# A minibinder against elongation factor 1-beta

The target is elongation factor 1-beta, a translation factor, from Candidatus Woesearchaeota. The sequence used may be one domain of the protein.

Target sequence: MGVMIVTLRIMPEGVEINLEPIKKRAVEIVTEFGGRGCKAELNEVAFGLKAIMLMFSVDEKLGSTEKLEKKIAAIKGVSSAEVTDLRRAIG

The starting binder is a helical protein of 91 residues: SKMEEFIKKVFKALGDPENQSPEAREVWREFVEKLRRGKTKEELLEIADELVDKLGEVIFKEKPGISPSERREIVRIQKRQLAKLIDEYFQ

The predicted pose of the binder on its target:
Amino acid sequence: MGVMIVTLRIMPEGVEINLEPIKKRAVEIVTEFGGRGCKAELNEVAFGLKAIMLMFSVDEKLGSTEKLEKKIAAIKGVSSAEVTDLRRAIG
Amino acid sequence: SKMEEFIKKVFKALGDPENQSPEAREVWREFVEKLRRGKTKEELLEIADELVDKLGEVIFKEKPGISPSERREIVRIQKRQLAKLIDEYFQ
């Protein structure tokens, strides 16, 4: 049975949005979903806008990330939350 | 002045021109002048929408890794931010 490595991008509603509470809440949601080893980084995108990039692993059996994406997108100040990369871990 | 404070907020929202390419600074020079001459909310909204579009053309060319859907989302976010600043300016 495999482990999937997920990369999820969170876009804020604007540059003035404080990303730290969003990052903390998003990591909690990923953990509740079954995500393990979640790392969070801020990436500059364009126009001074920064995205939160989450990388974590999940058991392949947990299925679709759609529910996870919707829950993170519902965080105050989030414009979108989308999986941008999905890879099977070697092993 | 009120207009200069507004322009400072626009710089904060879209990124400081001093940290952008010469081509982007040319767009800024044109549009800062246009913003200073704007008299109505409708005029400023039209100028701001065009600024985001024109500045985006330059920035996205410099960053080809940003997908078309990502570009549309960033533009939408930034246009919404400027619309809010313009609403505040006229209150």

The target site includes strand residues Arg9, Met11, Val45, Ala46, Leu49, Ser79 and Ser80, and loops bearing Glu13 to Glu16 and Phe47. All structures and binding outcomes here are computed, not measured. Each design is made from the best so far, called the working design, and compared with it.

## Helix 5 and the loop before it

It would seem that E70L+R76L raises predicted affinity. Binder Glu70 forms a salt bridge with target Arg9, whereas Leu70 packs against both Arg9 and Met11. Binder Arg76 only grazes target Ser79, and Leu76 has no steady contact. Added nonpolar packing may outweigh the lost charge pair, though neither change is tested alone. Both enter the working design.

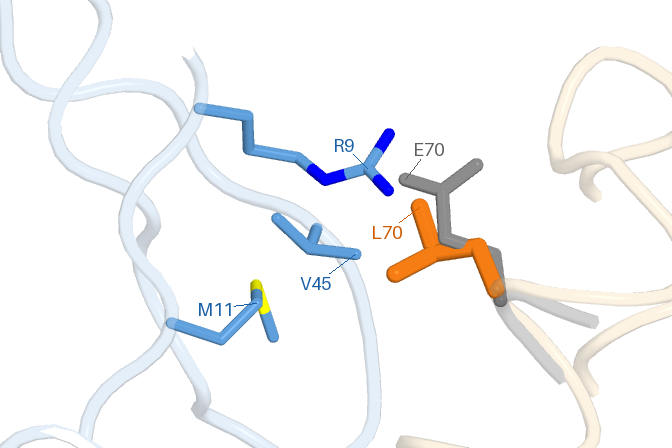
E70L near target Arg9, Met11 and Val45, with the old side chain gray, the new one orange and target residues blue. Here and below, any dashes link polar atoms that lie close in one sampled model; the text follows the consensus of the predictions, so the two can differ.

The A13G+K63I variant looks neither better nor worse in predicted binding. Binder position 13 only brushes target Val15 and Phe47, as either alanine or glycine. In the binder loop, Ile63 rests on target Ala46, where lysine makes glancing contact with Val45 and Ala46. The working design stays as it is.

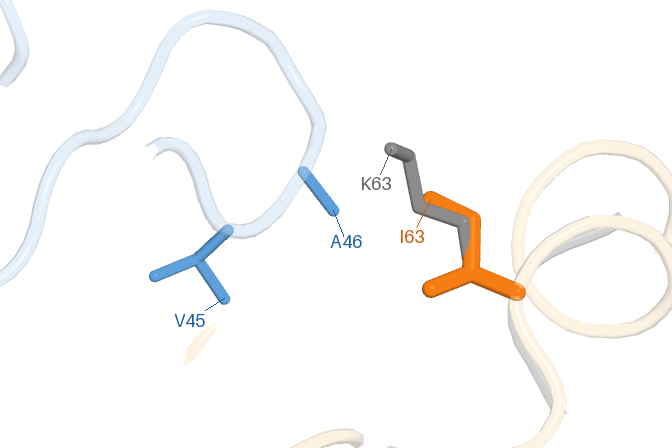
K63I beside target Val45 and Ala46.

With V52A+I77L, computed affinity falls sharply. Binder Ile77 lies against target Met11, Glu13, Leu49 and Ser79, but leucine keeps only Glu13. Binder Gln78 also loses target Leu49, and Gln81 its hydrogen bond to the target Val15 backbone. Ala52 gives up only a marginal touch on target Phe47, so isoleucine's branching pattern is the likelier loss.

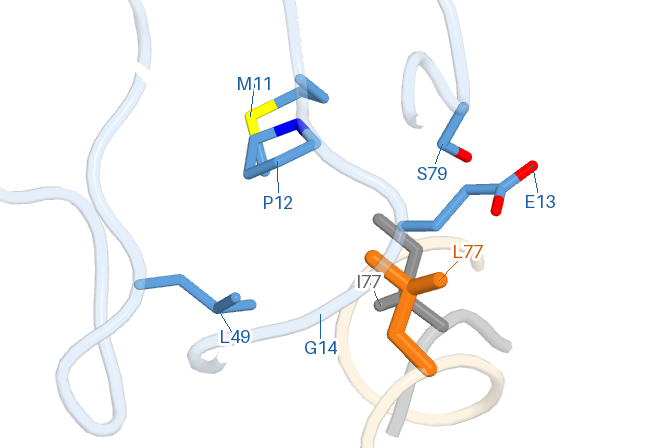
I77L among target Met11, Glu13, Leu49 and Ser79.

## Helices 4 and 5 around target Phe47

The next design, V52L+G56F, is predicted to bind more weakly. Binder Phe56 packs against target Phe47, which glycine hardly reaches, while Leu52 makes no lasting contact. Binder Ile66 loses target Val45, and Gln78 no longer packs against Phe47 or Leu49. The added bulk may disturb the fit of its neighbors.

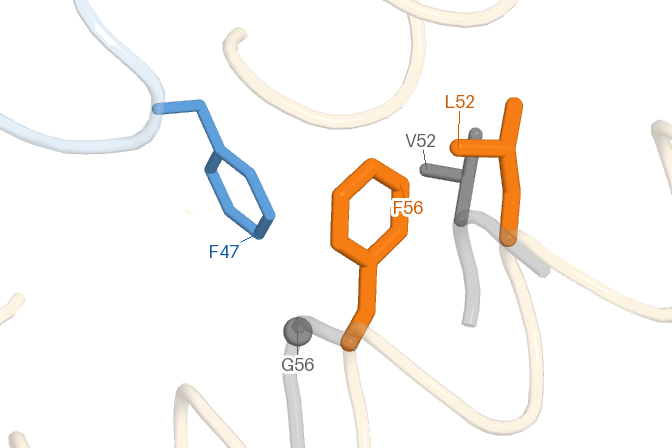
G56F and V52L near target Phe47.

For I59Y+Q78Y, the predicted binding outlook is negative. Binder Tyr59 adds target Ala46 to isoleucine's Phe47 contact. Tyr78 keeps glutamine's hydrogen bond to the Phe47 backbone and its Leu49 contact, but trades packing on Phe47 for Val15 and Ala46. Despite some gains elsewhere, binder Leu14 and Phe60 lose Phe47, and Ile66 loses Val45. Two large rings probably rearrange the pocket.

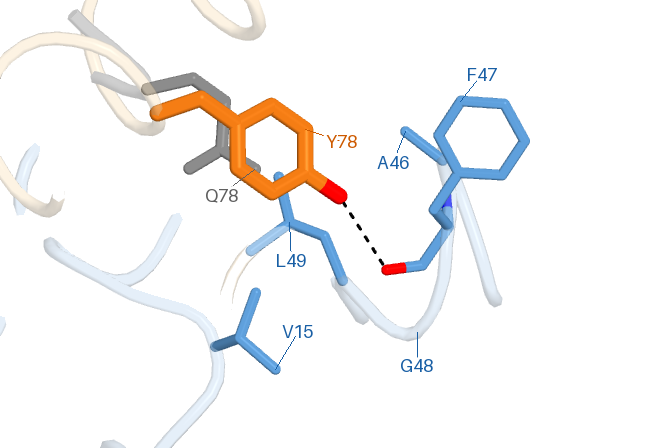
Q78Y with target Val15, Ala46, Phe47 and Leu49.

## The nonpolar face of the binder

It appears that A13E+L70T leaves predicted affinity far lower, and the complex cannot be modelled reliably. Threonine may be too short and polar to replace binder Leu70 against target Arg9 and Met11. Glu13 also brings a charge to a binder position near target Val15 and Phe47, so either change could be responsible.

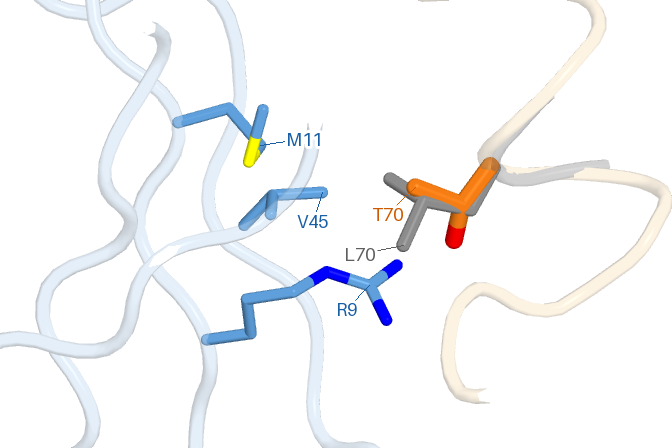
L70T laid onto the earlier design's pose, near target Arg9, Met11 and Val45.

The F60E+I77K variant looks like a much worse binder in the prediction, with no dependable binding arrangement. Binder Phe60 normally meets target Phe47, and Ile77 covers Met11 and Leu49. Both become charged, and shielding charges from water against such nonpolar partners is likely to be costly.

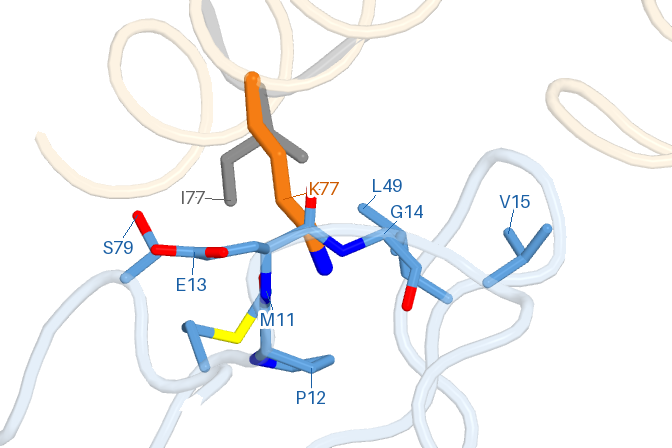
I77K laid onto the earlier design's pose, near target Met11, Glu13, Leu49 and Ser79.

With L55D+L70Y, modelled affinity declines steeply, and the binder's placement is uncertain. Aspartate puts a charge where binder Leu55 meets target Phe47. Tyrosine may be too bulky for the spot Leu70 fills beside target Arg9 and Met11. The two effects cannot be separated.

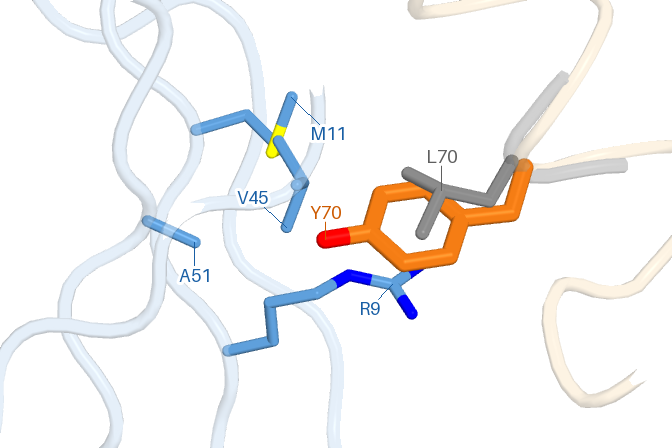
L70Y near target Arg9, Met11, Val45 and Ala51.

L55E+G56M is expected to bind far more weakly. Binder Glu55 only skims target Phe47, which leucine packs against. Met56 does reach the ring, but binder Leu14 and Phe60 lose it, and Ile66 loses target Val45. As with Phe56, a new contact at glycine's position comes with the loss of established ones.

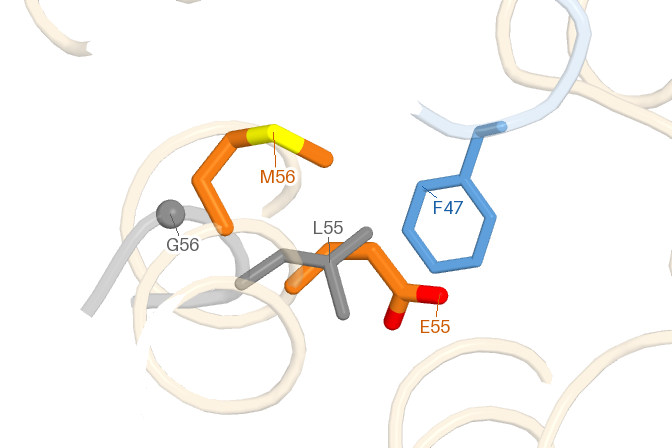
L55E and G56M beside target Phe47.

## The target strand and loop from Val45 to Leu49

For L76R+Q78V, the computed outlook is positive. Binder Val78 packs against target Phe47 and Leu49 as glutamine does, without the backbone hydrogen bond. The restored Arg76 lightly touches target Ser79, where leucine has no steady partner. Binder Ile74 gains target Ala46, while Ile77 loses Met11. A compact nonpolar residue may suit position 78, though Arg76 could contribute. Both changes are carried forward.

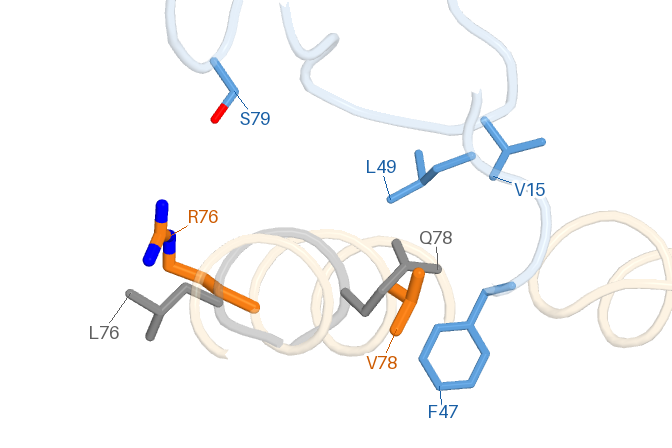
Q78V and L76R with target Val15, Phe47, Leu49 and Ser79.

It would seem that L55V+I74T lowers predicted affinity. Binder Val55 still meets target Phe47. Ile74 spans target Val45, Ala46, Phe47 and Leu49, but threonine keeps only the last two, and binder Val78 loses Leu49. New contacts from binder Phe60, Lys63 and Leu70 apparently do not make up for the smaller side chains.

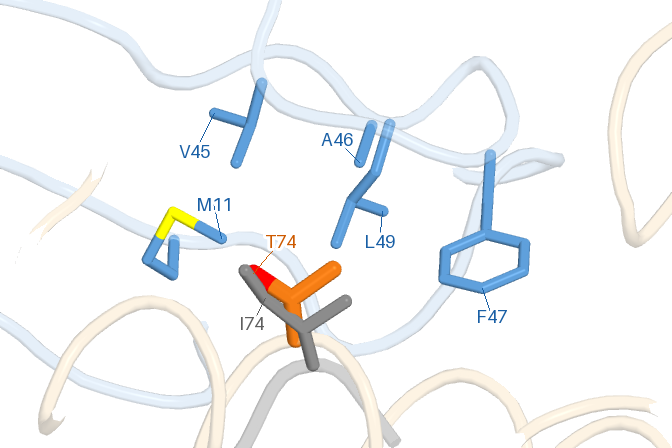
I74T with target Val45, Ala46, Phe47 and Leu49.

The P17A+I59Q+K63R variant looks like a better binder in the model. Binder Gln59 packs against target Phe47 as isoleucine does and adds a hydrogen bond to its backbone. Arg63 bonds to the target Val45 backbone and lies against Ala46, where lysine only grazes Val45. Binder position 17 has no steady contact either way.

Elsewhere, binder Gly15 gains a backbone-to-backbone hydrogen bond with target Phe47, Phe60 shifts from Phe47 to Ala46, and Ile77 regains Met11. Binder Ile74 and Val78 lose target Leu49. Satisfying the target's exposed backbone plausibly explains the gain, although no change is isolated. All three join the working design.

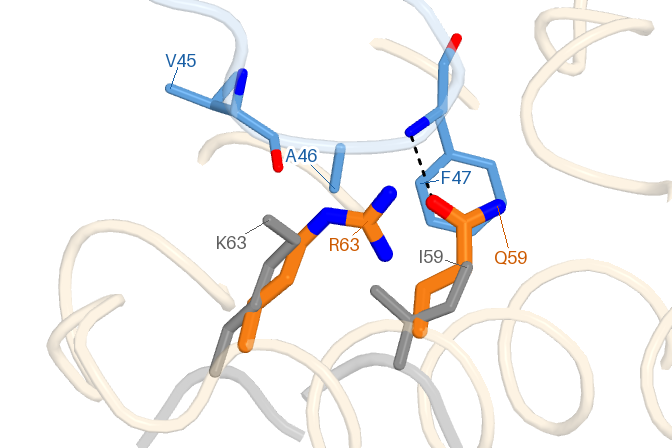
I59Q and K63R beside target Val45, Ala46 and Phe47.

## The Ser79 and Ser80 strand and the binder loop

With E73H+I77Q, computed affinity drops a long way. Binder Glu73 packs against target Met11 and hydrogen-bonds to Ser80, while histidine turns to Ser79. Gln77 bonds to target Ser79 and the Pro12 and Glu13 backbone, but abandons isoleucine's contacts with Met11 and Leu49. Packing by binder Gln59, Arg63 and Ile74 is also partly lost. Extra hydrogen bonds seem a poor substitute for nonpolar cover here.

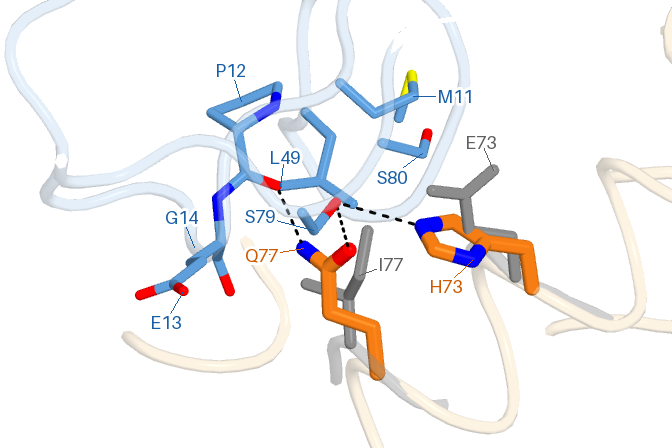
I77Q and E73H with target Met11, Pro12, Glu13, Leu49, Ser79 and Ser80.

The R63Y+E73R design is predicted to bind much more weakly. Binder Tyr63 packs against target Val45 and Ala46 but lacks arginine's backbone hydrogen bond. Arg73 forms a salt bridge with target Glu82 and rests on Ser80, giving up glutamate's Ser80 hydrogen bond and Met11 contact. Binder Gly15 loses its bond to target Phe47, and Ile74 loses Ala46. The new charge pair apparently cannot offset these losses.

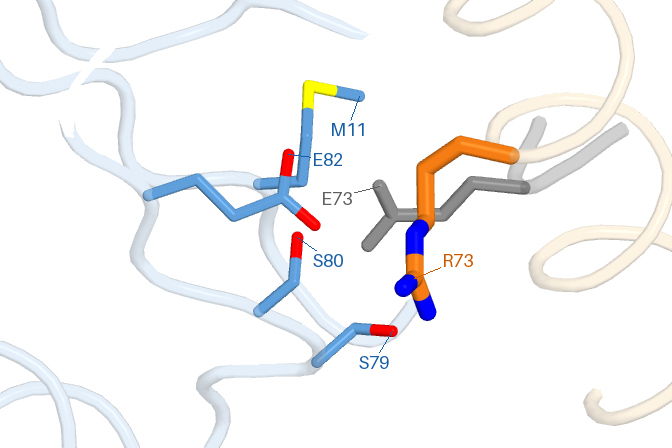
E73R near target Met11, Ser80 and Glu82.

For F6L+I66L+E73D, the predicted outlook is neutral. Binder position 6 has no steady target contact, and Leu66 meets target Val45 as isoleucine does. Asp73 keeps the hydrogen bond to target Ser80, but loses Met11 and sits near the like-charged Glu82. Binder Arg76 gains a bond to target Ser79, while Gly15 loses its Phe47 bond and Phe60 its Ala46 contact. The working design is unchanged.

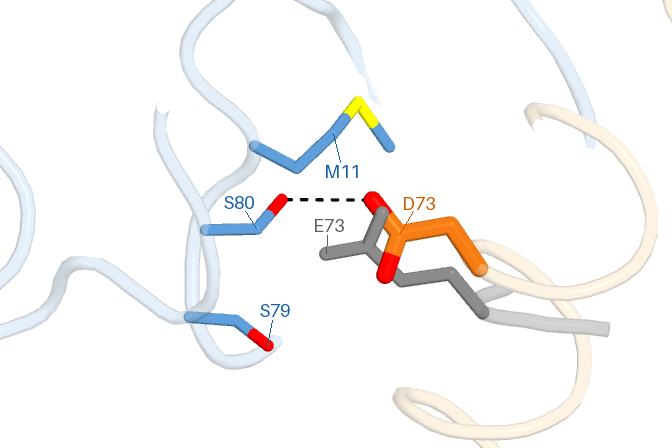
E73D near target Met11, Ser79 and Ser80.

It appears that I66V+E73D+I77K greatly reduces predicted affinity, leaving no trustworthy model of the complex. Asp73 is tolerated in the previous design, and valine is a modest trim of binder Ile66 against target Val45. Lys77 is therefore the main suspect, again placing a charge where isoleucine covers target Met11 and Leu49.

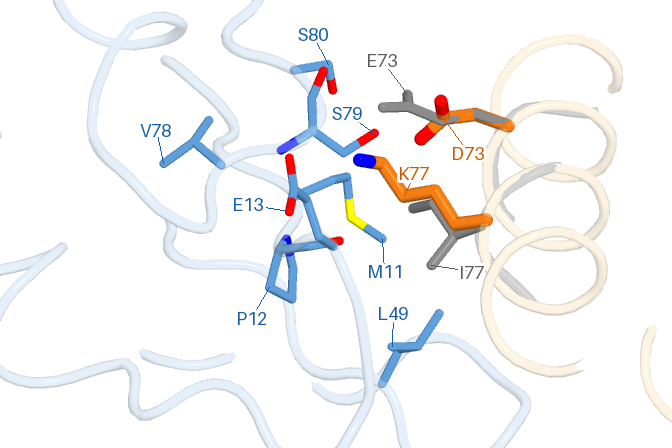
I77K and E73D laid onto the earlier design's pose, near target Met11, Glu13, Leu49 and Ser80.

The R63H+V78Q variant looks like a far worse binder by prediction. Binder His63 touches target Ala46 and Phe47 but loses arginine's hydrogen bond to Val45. Gln78 only brushes Phe47, which valine packs against. Binder Leu14 and Leu55 lose that ring and Gln59 loses its backbone bond. Phe60 regains target Phe47 and Ile74 regains Leu49, but the pocket as a whole seems to loosen.

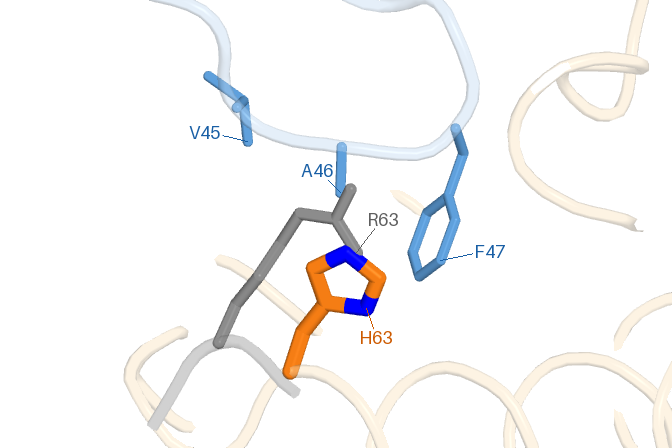
R63H beside target Val45, Ala46 and Phe47.

## The complete interface

The best design differs from the start by P17A+I59Q+K63R+E70L+Q78V. It is predicted to bind far better than the starting binder, with a confidently modelled interface.

Final sequence: SKMEEFIKKVFKALGDAENQSPEAREVWREFVEKLRRGKTKEELLEIADELVDKLGEVQFKERPGISPSLRREIVRIVKRQLAKLIDEYFQ

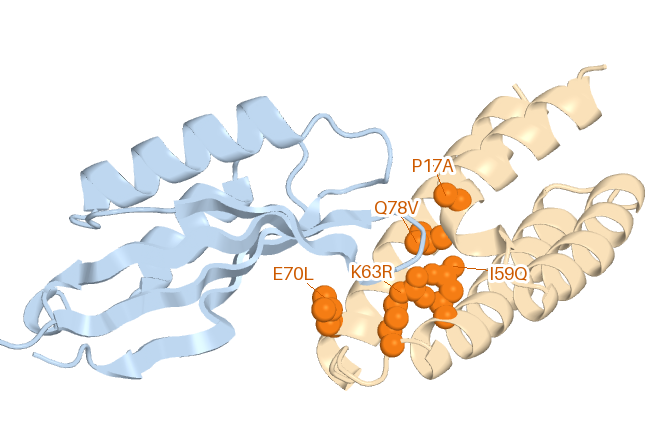
The final complex, with the target pale blue, the binder pale orange and side chains that differ from the start as orange spheres.

## What this target wants from a binder

The predictions favor a close-fitting, mostly nonpolar pocket for target Phe47, lined by binder Leu14, Leu55, Ile74 and Val78. At its edge they favor hydrogen-bond donors for the target backbone, with Gln59 and the Gly15 backbone reaching Phe47, and Arg63 reaching Val45. Binder Phe60 covers target Ala46, and either isoleucine or leucine at 66 covers Val45.

Along binder helix 5, they favor leucine at 70 against target Arg9 and Met11, an acidic residue at 73 bonded to Ser80, and isoleucine at 77 across Met11, Glu13, Leu49 and Ser79. Every design that replaces Ile77, even with leucine, is predicted to bind far worse.

The predictions disfavor charges at binder positions 55, 60 and 77, bulky replacements for Gly56, threonine at 70 or 74, and aromatic rings at 59, 63, 70 and 78. These preferences are inferred from changes made in combination. Across them, a new contact seldom pays when it displaces the packing around target Phe47 or Met11.